# Design review of a nanobody against a Pseudomonas DUF3077 protein

The target was a DUF3077 domain-containing protein from Pseudomonas, possibly a single domain of it.

Target sequence: MYSQPRHYPPGASKRFALEQNQRLFDKAFALQHAAYEMLERSDLDAETFSHYQALKTKAHNQAREAIEHLQLVDRDIA

Starting nanobody sequence: QVQLVESGGGLVQAGGSLRLSCGASGTTLSIPVVGWYRQASGKQRELVASIFRGDRTLYADSVKGRFTISRDNAKNTVYLQMNSLKPEDTAVYYCKADDRLDIIELGYWGQGTQVTVSS

Computed backbone of the complex, before any changes:
């Protein structure tokens, strides 16, 4: 029988890790969509643009975390 | 790969004018949000002007009525016309382009062009 590195039962840990990874990506895309919507507002001003930049930074950080997490999941699957 | 190059900086007397250019090269798959920022010695970089889809614009209060941002879509080039320059406008000016749809890259910066306004 196959064993996973460090404290993970086979299959169940992998499935849970992949589900968590998908949630991380879903959050990043939701933040990006929110940022995009800020730029389409008819009342765009300095405050709204600042909120756009903040949301885009959050989406970027979330996407980076999701990518890093996926790389760890890939490494453990091997 | 996207490269941004600023040009048009220099030394000018108070009351004078300069036009900065931000040229982009590389793959262009979407129209980026482009902004001009400036950083005076010892100060934080601040937004000066931005241009968005549909050529909507935004200006910092300190430059409204004096500076104009514009875009030449055929050249993927953005300009900053700076009129009625003051010594307080002295700074390194940077352009930043971001693709509002790109989640991986926060945007691209140029290397900057120095603007010096003498009294």

The site covered two helical stretches of the target, Ala28 to Leu39 and Ala46 to Ile67, and the loop between them. All structures and binding outcomes here were computed predictions, not assay measurements.

Each trial mutated the template, meaning the best nanobody up to that point. Numbering is sequential along each chain and follows no antibody scheme.

## 1. Positions 104 and 106

Asparagine went in place of both Ile104 and Leu106 in CDR3. The Ile104 backbone had hydrogen-bonded to target His60, while Leu106 lay against target Lys56 and His60. Predicted affinity was about the same, and the template stayed. Asn104 kept the bond and reached target Ile67, and Asn106 bonded to target Thr57, perhaps offsetting lost hydrophobic contact.

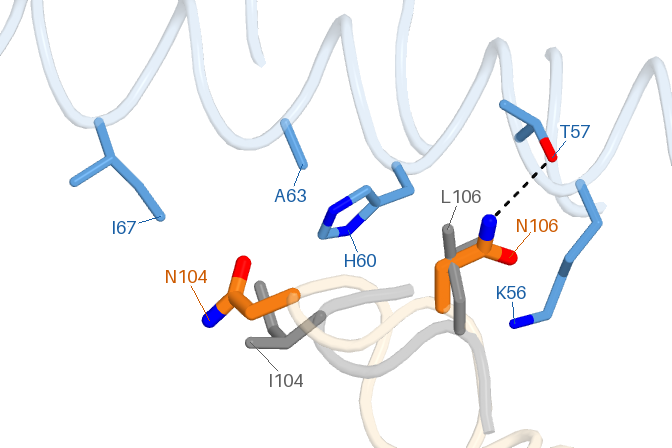
Asparagine in place of Ile104 and Leu106 near target Lys56, Thr57, His60 and Ile67, with old side chains gray, new ones orange and target residues blue. Each close-up shows one of several predicted models, with close polar atoms joined by dashes; only those that persist from model to model count as bonds in the text.

## 2. Positions 98 and 102

This trial put asparagine in place of Asp98 and glutamate in place of Asp102. Asp98 had a salt bridge to target Lys56 and a hydrogen bond to target Tyr52, whereas Asp102 only grazed target Gln32 and Lys56. The pair was expected to reduce affinity. No reliable complex emerged. Losing the charge at 98 was a plausible cause, but the mutations were not separated.

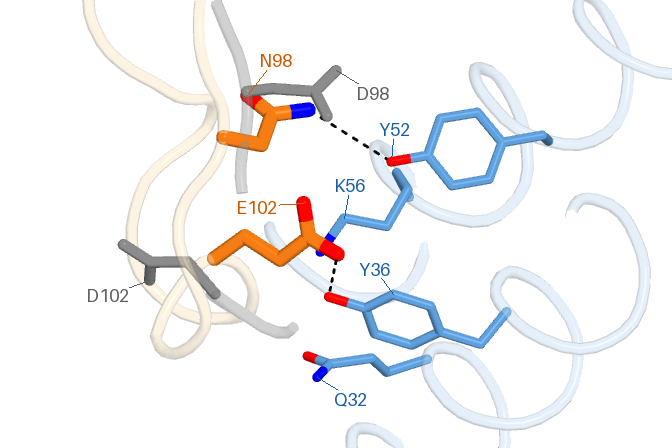
Asparagine in place of Asp98 and glutamate in place of Asp102, near target Gln32, Tyr52 and Lys56.

## 3. Position 56

Tryptophan was tried in place of CDR2's Arg56, which had hydrogen-bonded to the backbone of target Arg41. Affinity was expected to fall. The binder could not be placed with confidence; possibly the rigid ring suited the target's loop less well than a flexible hydrogen-bond donor.

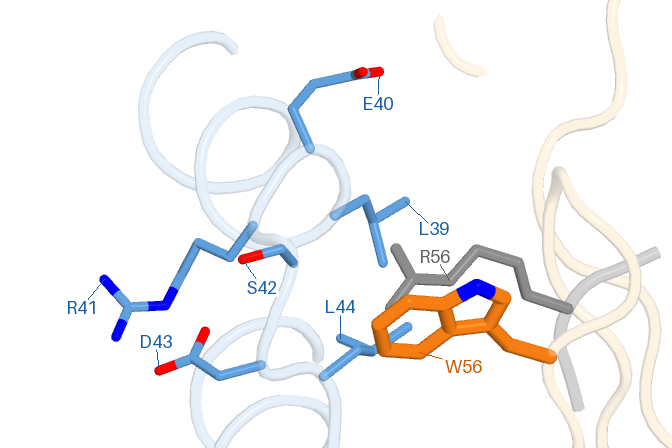
Tryptophan in place of Arg56, beside target Leu39 through Leu44.

## 4. Position 32

Valine went in place of Pro32, a CDR1 residue without consistent target contact. The mutation was expected to enhance affinity and entered the template. Val32 made no lasting contact either. Elsewhere, binder Leu106 gained target Thr57, and binder Arg53 lost its salt bridge to target Glu40. These contacts did not explain the gain.

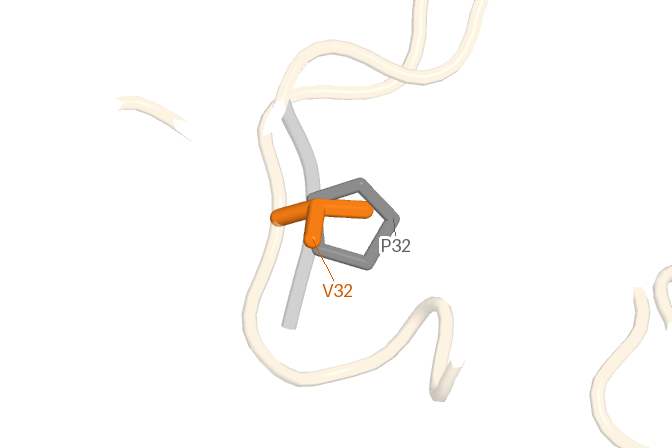
Valine in place of Pro32, with no target residue near enough to show.

## 5. Positions 98 and 99

Tryptophan in place of Asp98 was combined with tyrosine in place of Asp99. Asp98 had engaged target Tyr52 and Lys56, and the Asp99 backbone had bonded to that lysine. The combination was expected to reduce affinity sharply. It gave no dependable structure, perhaps because two bulky rings replaced two negative charges near the lysine.

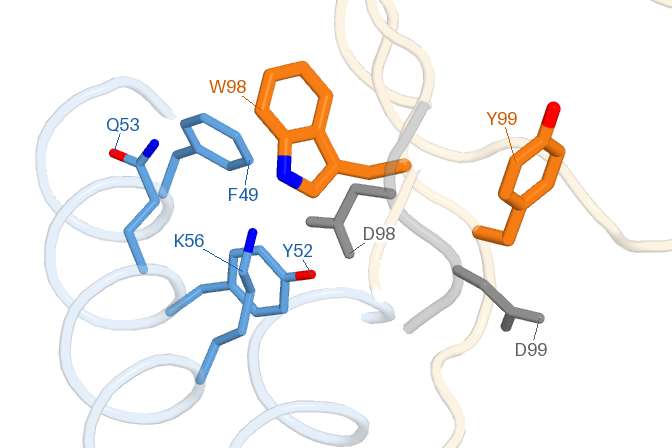
Tryptophan in place of Asp98 and tyrosine in place of Asp99, near target Phe49, Tyr52, Gln53 and Lys56.

## 6. Positions 33 and 104

Isoleucine went in place of Val33, which had touched target Phe49, and leucine in place of Ile104, whose backbone bonded to target His60. Together they were expected to enhance affinity, and both were carried forward. Ile33 reached target Leu39 and Tyr52 as well as Phe49, and Leu104 kept the bond. Binder Glu105 also gained a backbone bond to target Lys56. Fuller coverage of the hydrophobic patch may have helped, though neither mutation was tested alone.

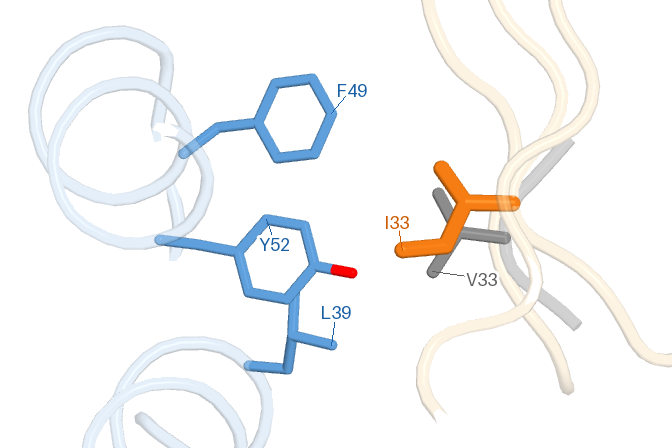
Isoleucine in place of Val33, with target Leu39, Phe49 and Tyr52.

## 7. Position 33

Glutamine was put in place of Ile33, which had rested on target Leu39, Phe49 and Tyr52. This was expected to reduce affinity. Gln33 merely brushed target Phe49, suggesting that a polar amide matched this patch poorly.

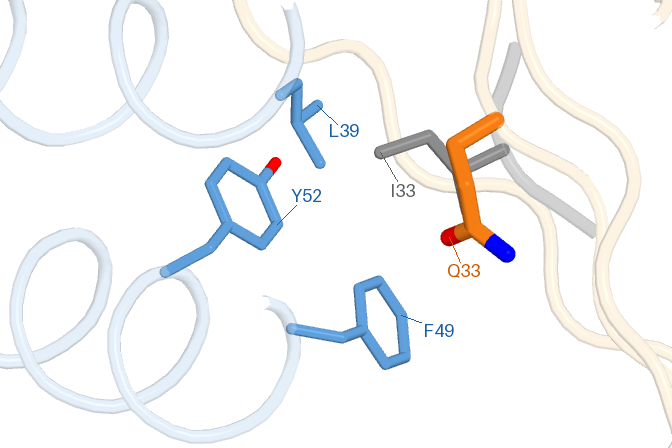
Glutamine in place of Ile33, with target Leu39, Phe49 and Tyr52.

## 8. Position 50

Proline went in place of Ser50, which had scarcely reached target Phe49. Predicted affinity declined. Pro50 packed against that ring, but binder Leu58 lost target Ala46 and Phe49 and met Leu44 instead. The new contact may have displaced more useful ones.

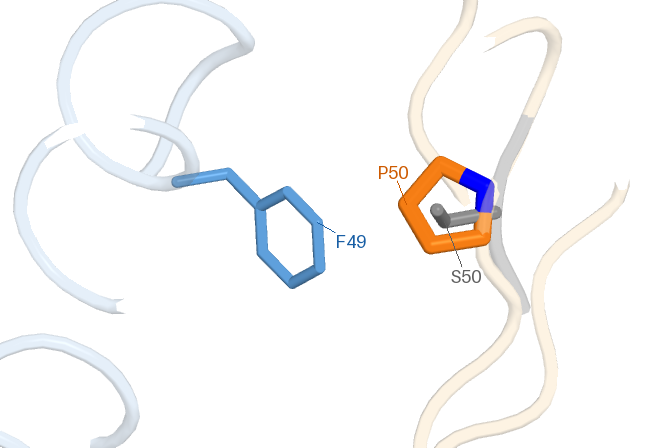
Proline in place of Ser50, beside target Phe49.

## 9. Position 52

Leucine was tried in place of Phe52, which had covered target Leu39, Leu44 and Phe49. Affinity was expected to hold roughly steady, leaving the template unchanged. Leu52 only skimmed the two target leucines. New contacts nearby, including binder Leu47 with target Ala46, may have compensated.

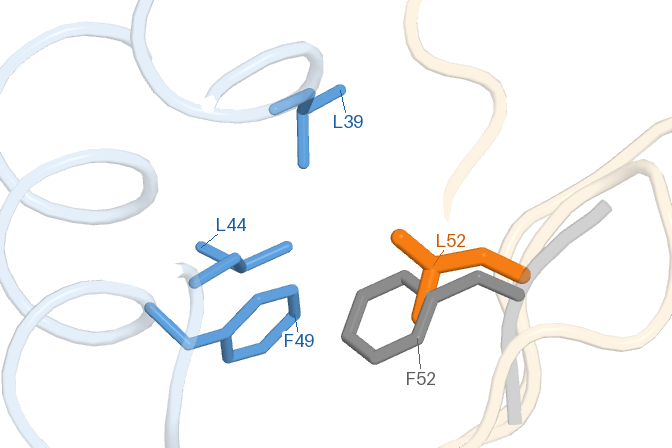
Leucine in place of Phe52, with target Leu39, Leu44 and Phe49.

## 10. Position 58

Histidine went in place of Leu58, which had lain against target Asp45, Ala46 and Phe49. It was expected to reduce affinity greatly. The binding arrangement was uncertain, but a polar imidazole was probably a poor substitute for leucine beside the target's phenyl ring.

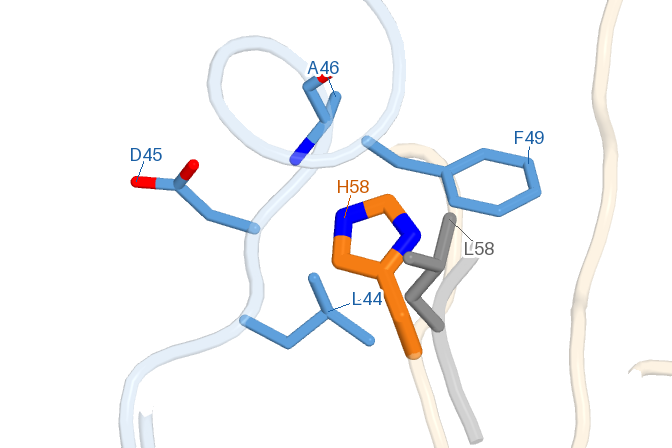
Histidine in place of Leu58, with target Leu44, Asp45, Ala46 and Phe49.

## 11. Position 99

Threonine was put in place of Asp99, whose backbone had hydrogen-bonded to target Lys56. Predicted affinity dropped steeply. Thr99 had no stable target contact, and binder Glu105 also lost its bond to the lysine, suggesting a change in CDR3 shape.

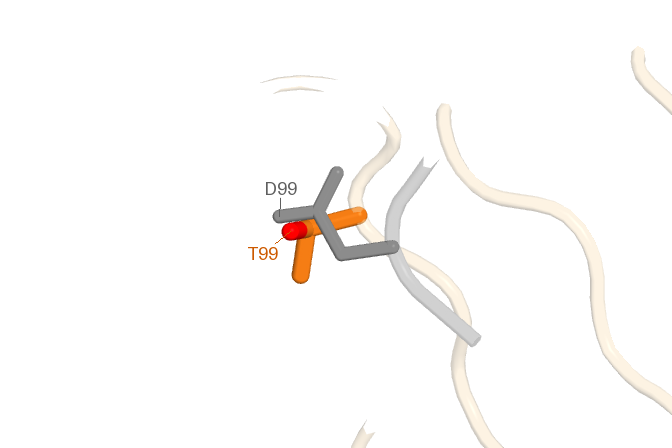
Threonine in place of Asp99, with no target residue near enough to show.

## 12. Position 99

Glycine went in place of the same Asp99, the backbone partner of target Lys56. This too was expected to reduce affinity greatly. Gly99 kept the bond, yet binder Arg100 lost target Tyr52, as it had with threonine. The backbone bond was thus insufficient, and the aspartate side chain probably contributed loop shape or favorable charge.

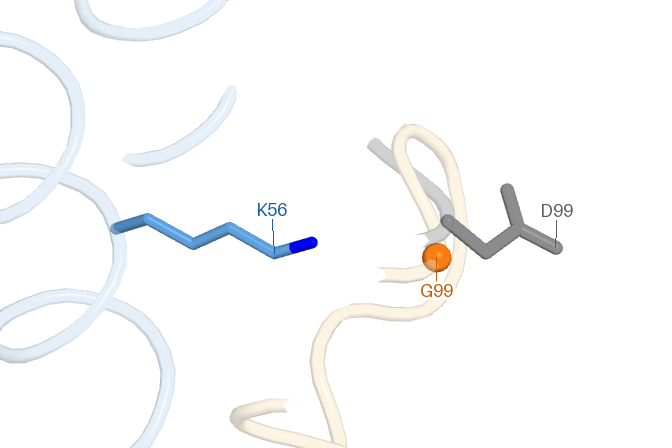
Glycine in place of Asp99, beside target Lys56.

## 13. Positions 99 and 104

Serine in place of Asp99 accompanied valine in place of Leu104. The old backbones had bonded to target Lys56 and His60, respectively. A large loss of affinity was predicted, with no trustworthy placement of the binder. Removing Asp99 could have sufficed, although valine's share was unknown.

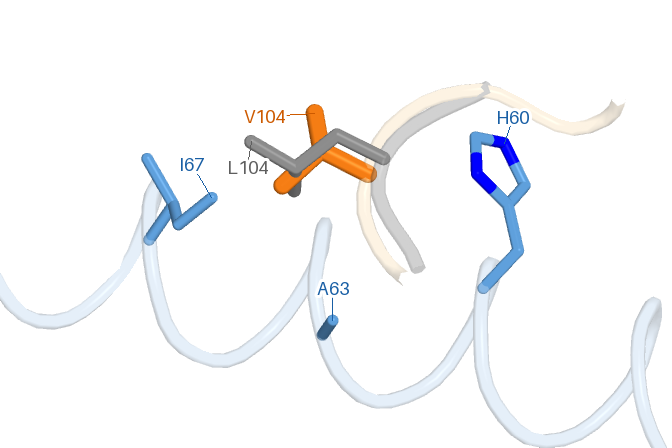
Valine in place of Leu104, with target His60, Ala63 and Ile67.

## 14. Positions 50 and 103

Histidine went in place of Ser50, at the edge of target Phe49, and valine in place of Ile103, which had nestled among target Ala28, Phe29, Gln32, Ala59 and Ala63 in the starting complex. The pair was expected to reduce affinity markedly. No reliable complex was obtained, so crowding at 50 and underfilling at 103 both remained possible causes.

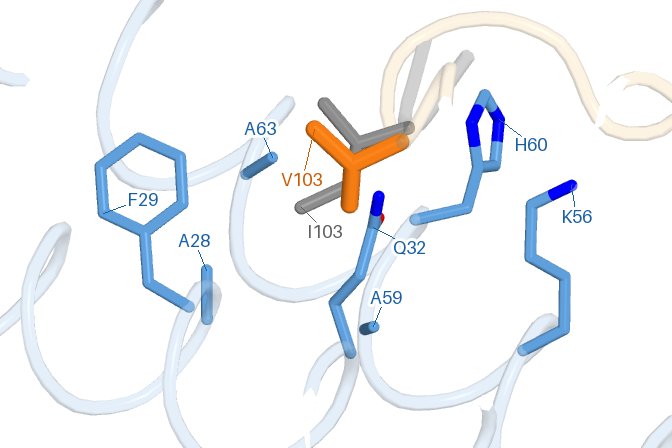
Valine in place of Ile103, with target Ala28, Phe29, Gln32, Ala59 and Ala63.

## 15. Position 100

Proline was tried in place of Arg100, which had leaned on target Tyr36, Leu39 and Tyr52. It was expected to enhance affinity and joined the template. Pro100 touched the same three residues, so contacts alone did not explain the result. Its ring may have stiffened CDR3 while sparing a largely hydrophobic surface a charge.

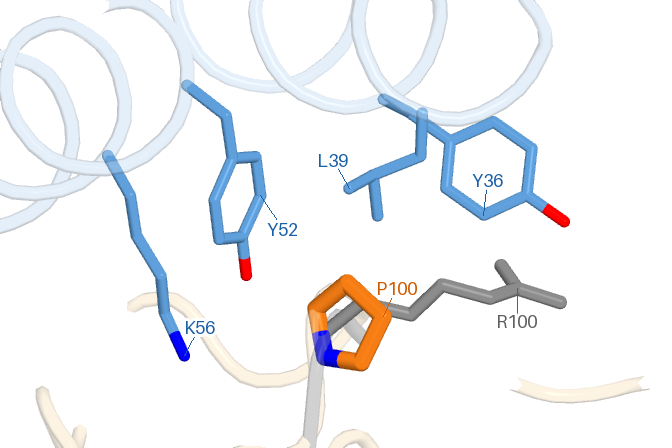
Proline in place of Arg100, with target Tyr36, Leu39 and Tyr52.

## 16. Positions 34 and 105

Isoleucine went in place of Val34, which had no regular target contact, and valine in place of Glu105, whose backbone bonded to target Lys56. Predicted affinity hardly moved, and neither was kept. Ile34 stayed out of the interface and Val105 preserved the bond, consistent with that outcome.

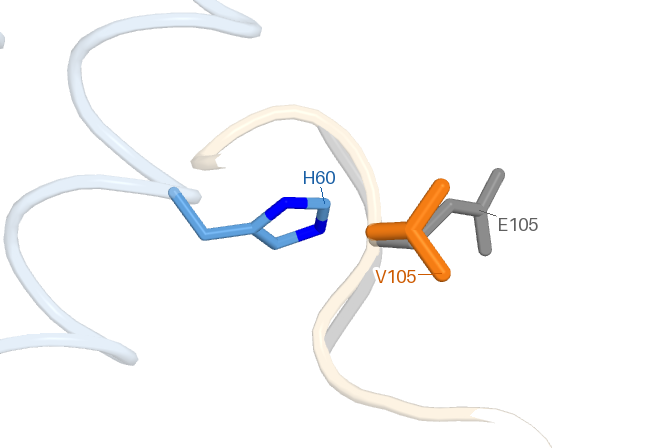
Valine in place of Glu105, near target His60.

## 17. Position 98

Threonine was put in place of Asp98, the hydrogen-bond partner of target Tyr52 and salt-bridge partner of target Lys56. This was expected to reduce affinity. Thr98 still touched the lysine but made neither polar interaction, which pointed to a need for the carboxylate.

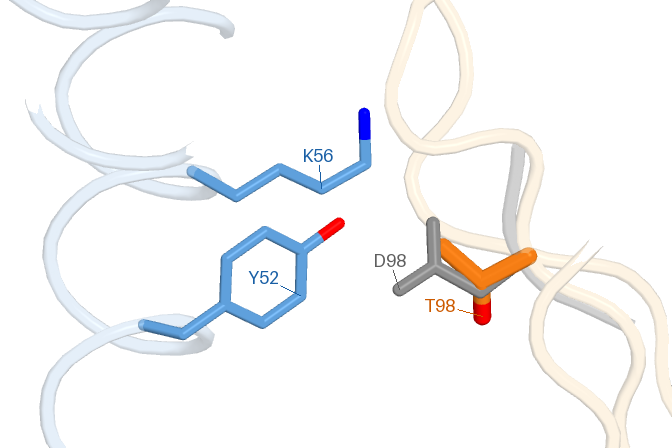
Threonine in place of Asp98, with target Tyr52 and Lys56.

## 18. Position 105

Valine in place of Glu105, a backbone partner of target Lys56, was now tested alone. Affinity was expected to remain similar, and the template stood. The bond persisted, suggesting that the side chain mattered little.

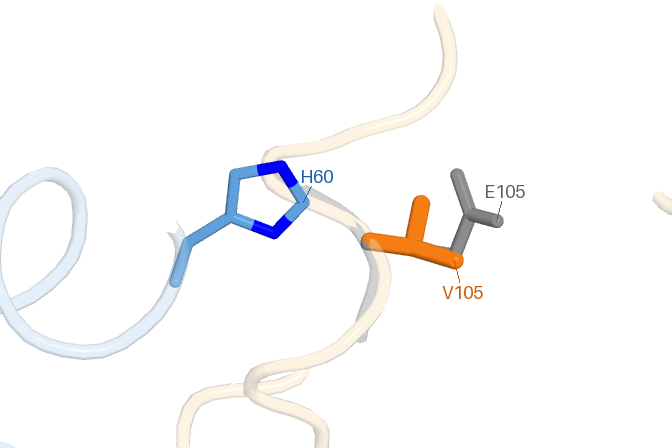
Valine in place of Glu105, beside target His60.

## 19. Positions 53 and 58

Glutamate went in place of Arg53, which had grazed target Tyr36, and histidine in place of Leu58, which had contacted target Asp45 and Phe49. The pair was expected to reduce affinity severely. Glu53 remained marginal, while His58 left target Phe49 for Leu44, Asp45 and Ala46, and binder Phe52 lost target Leu44 and Phe49. Given trial 10, histidine was the likelier cause.

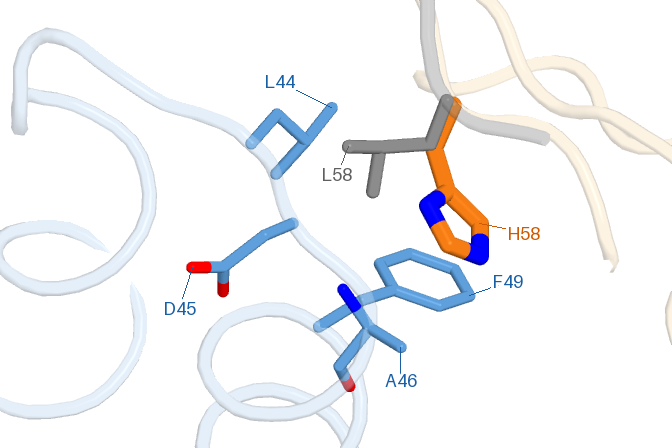
Histidine in place of Leu58, near target Leu44, Asp45, Ala46 and Phe49.

## The final design and the target's preferences

The best design came from trial 15 and carried Val32, Ile33, Pro100 and Leu104. Together these were expected to enhance affinity greatly over the start, although the modelled interface was only moderately confident.

Final sequence: QVQLVESGGGLVQAGGSLRLSCGASGTTLSIVIVGWYRQASGKQRELVASIFRGDRTLYADSVKGRFTISRDNAKNTVYLQMNSLKPEDTAVYYCKADDPLDILELGYWGQGTQVTVSS

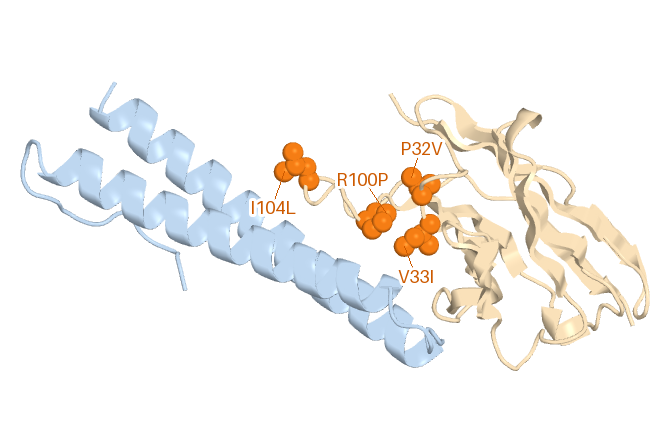
The final complex, with the target pale blue, the binder pale orange and side chains that differ from the start as orange spheres.

The predictions favored nonpolar coverage of target Leu39, Phe49 and Tyr52, supplied by binder Ile33, Leu58 and Pro100, with phenylalanine or leucine at 52. They also favored aspartate at both 98 and 99, in a CDR3 whose backbone bonded to target Gln32, Lys56 and His60. Binder Ile103 lay against target Phe29 and Ala63, and framework Tyr37 and Leu47 met target Gln53 and Phe49, but none was tested alone.

Binder positions 34 and 104 to 106 tolerated some change. The predictions argued against glutamine at 33, proline at 50, tryptophan at 56, histidine at 58 and every tested replacement of Asp98 or Asp99.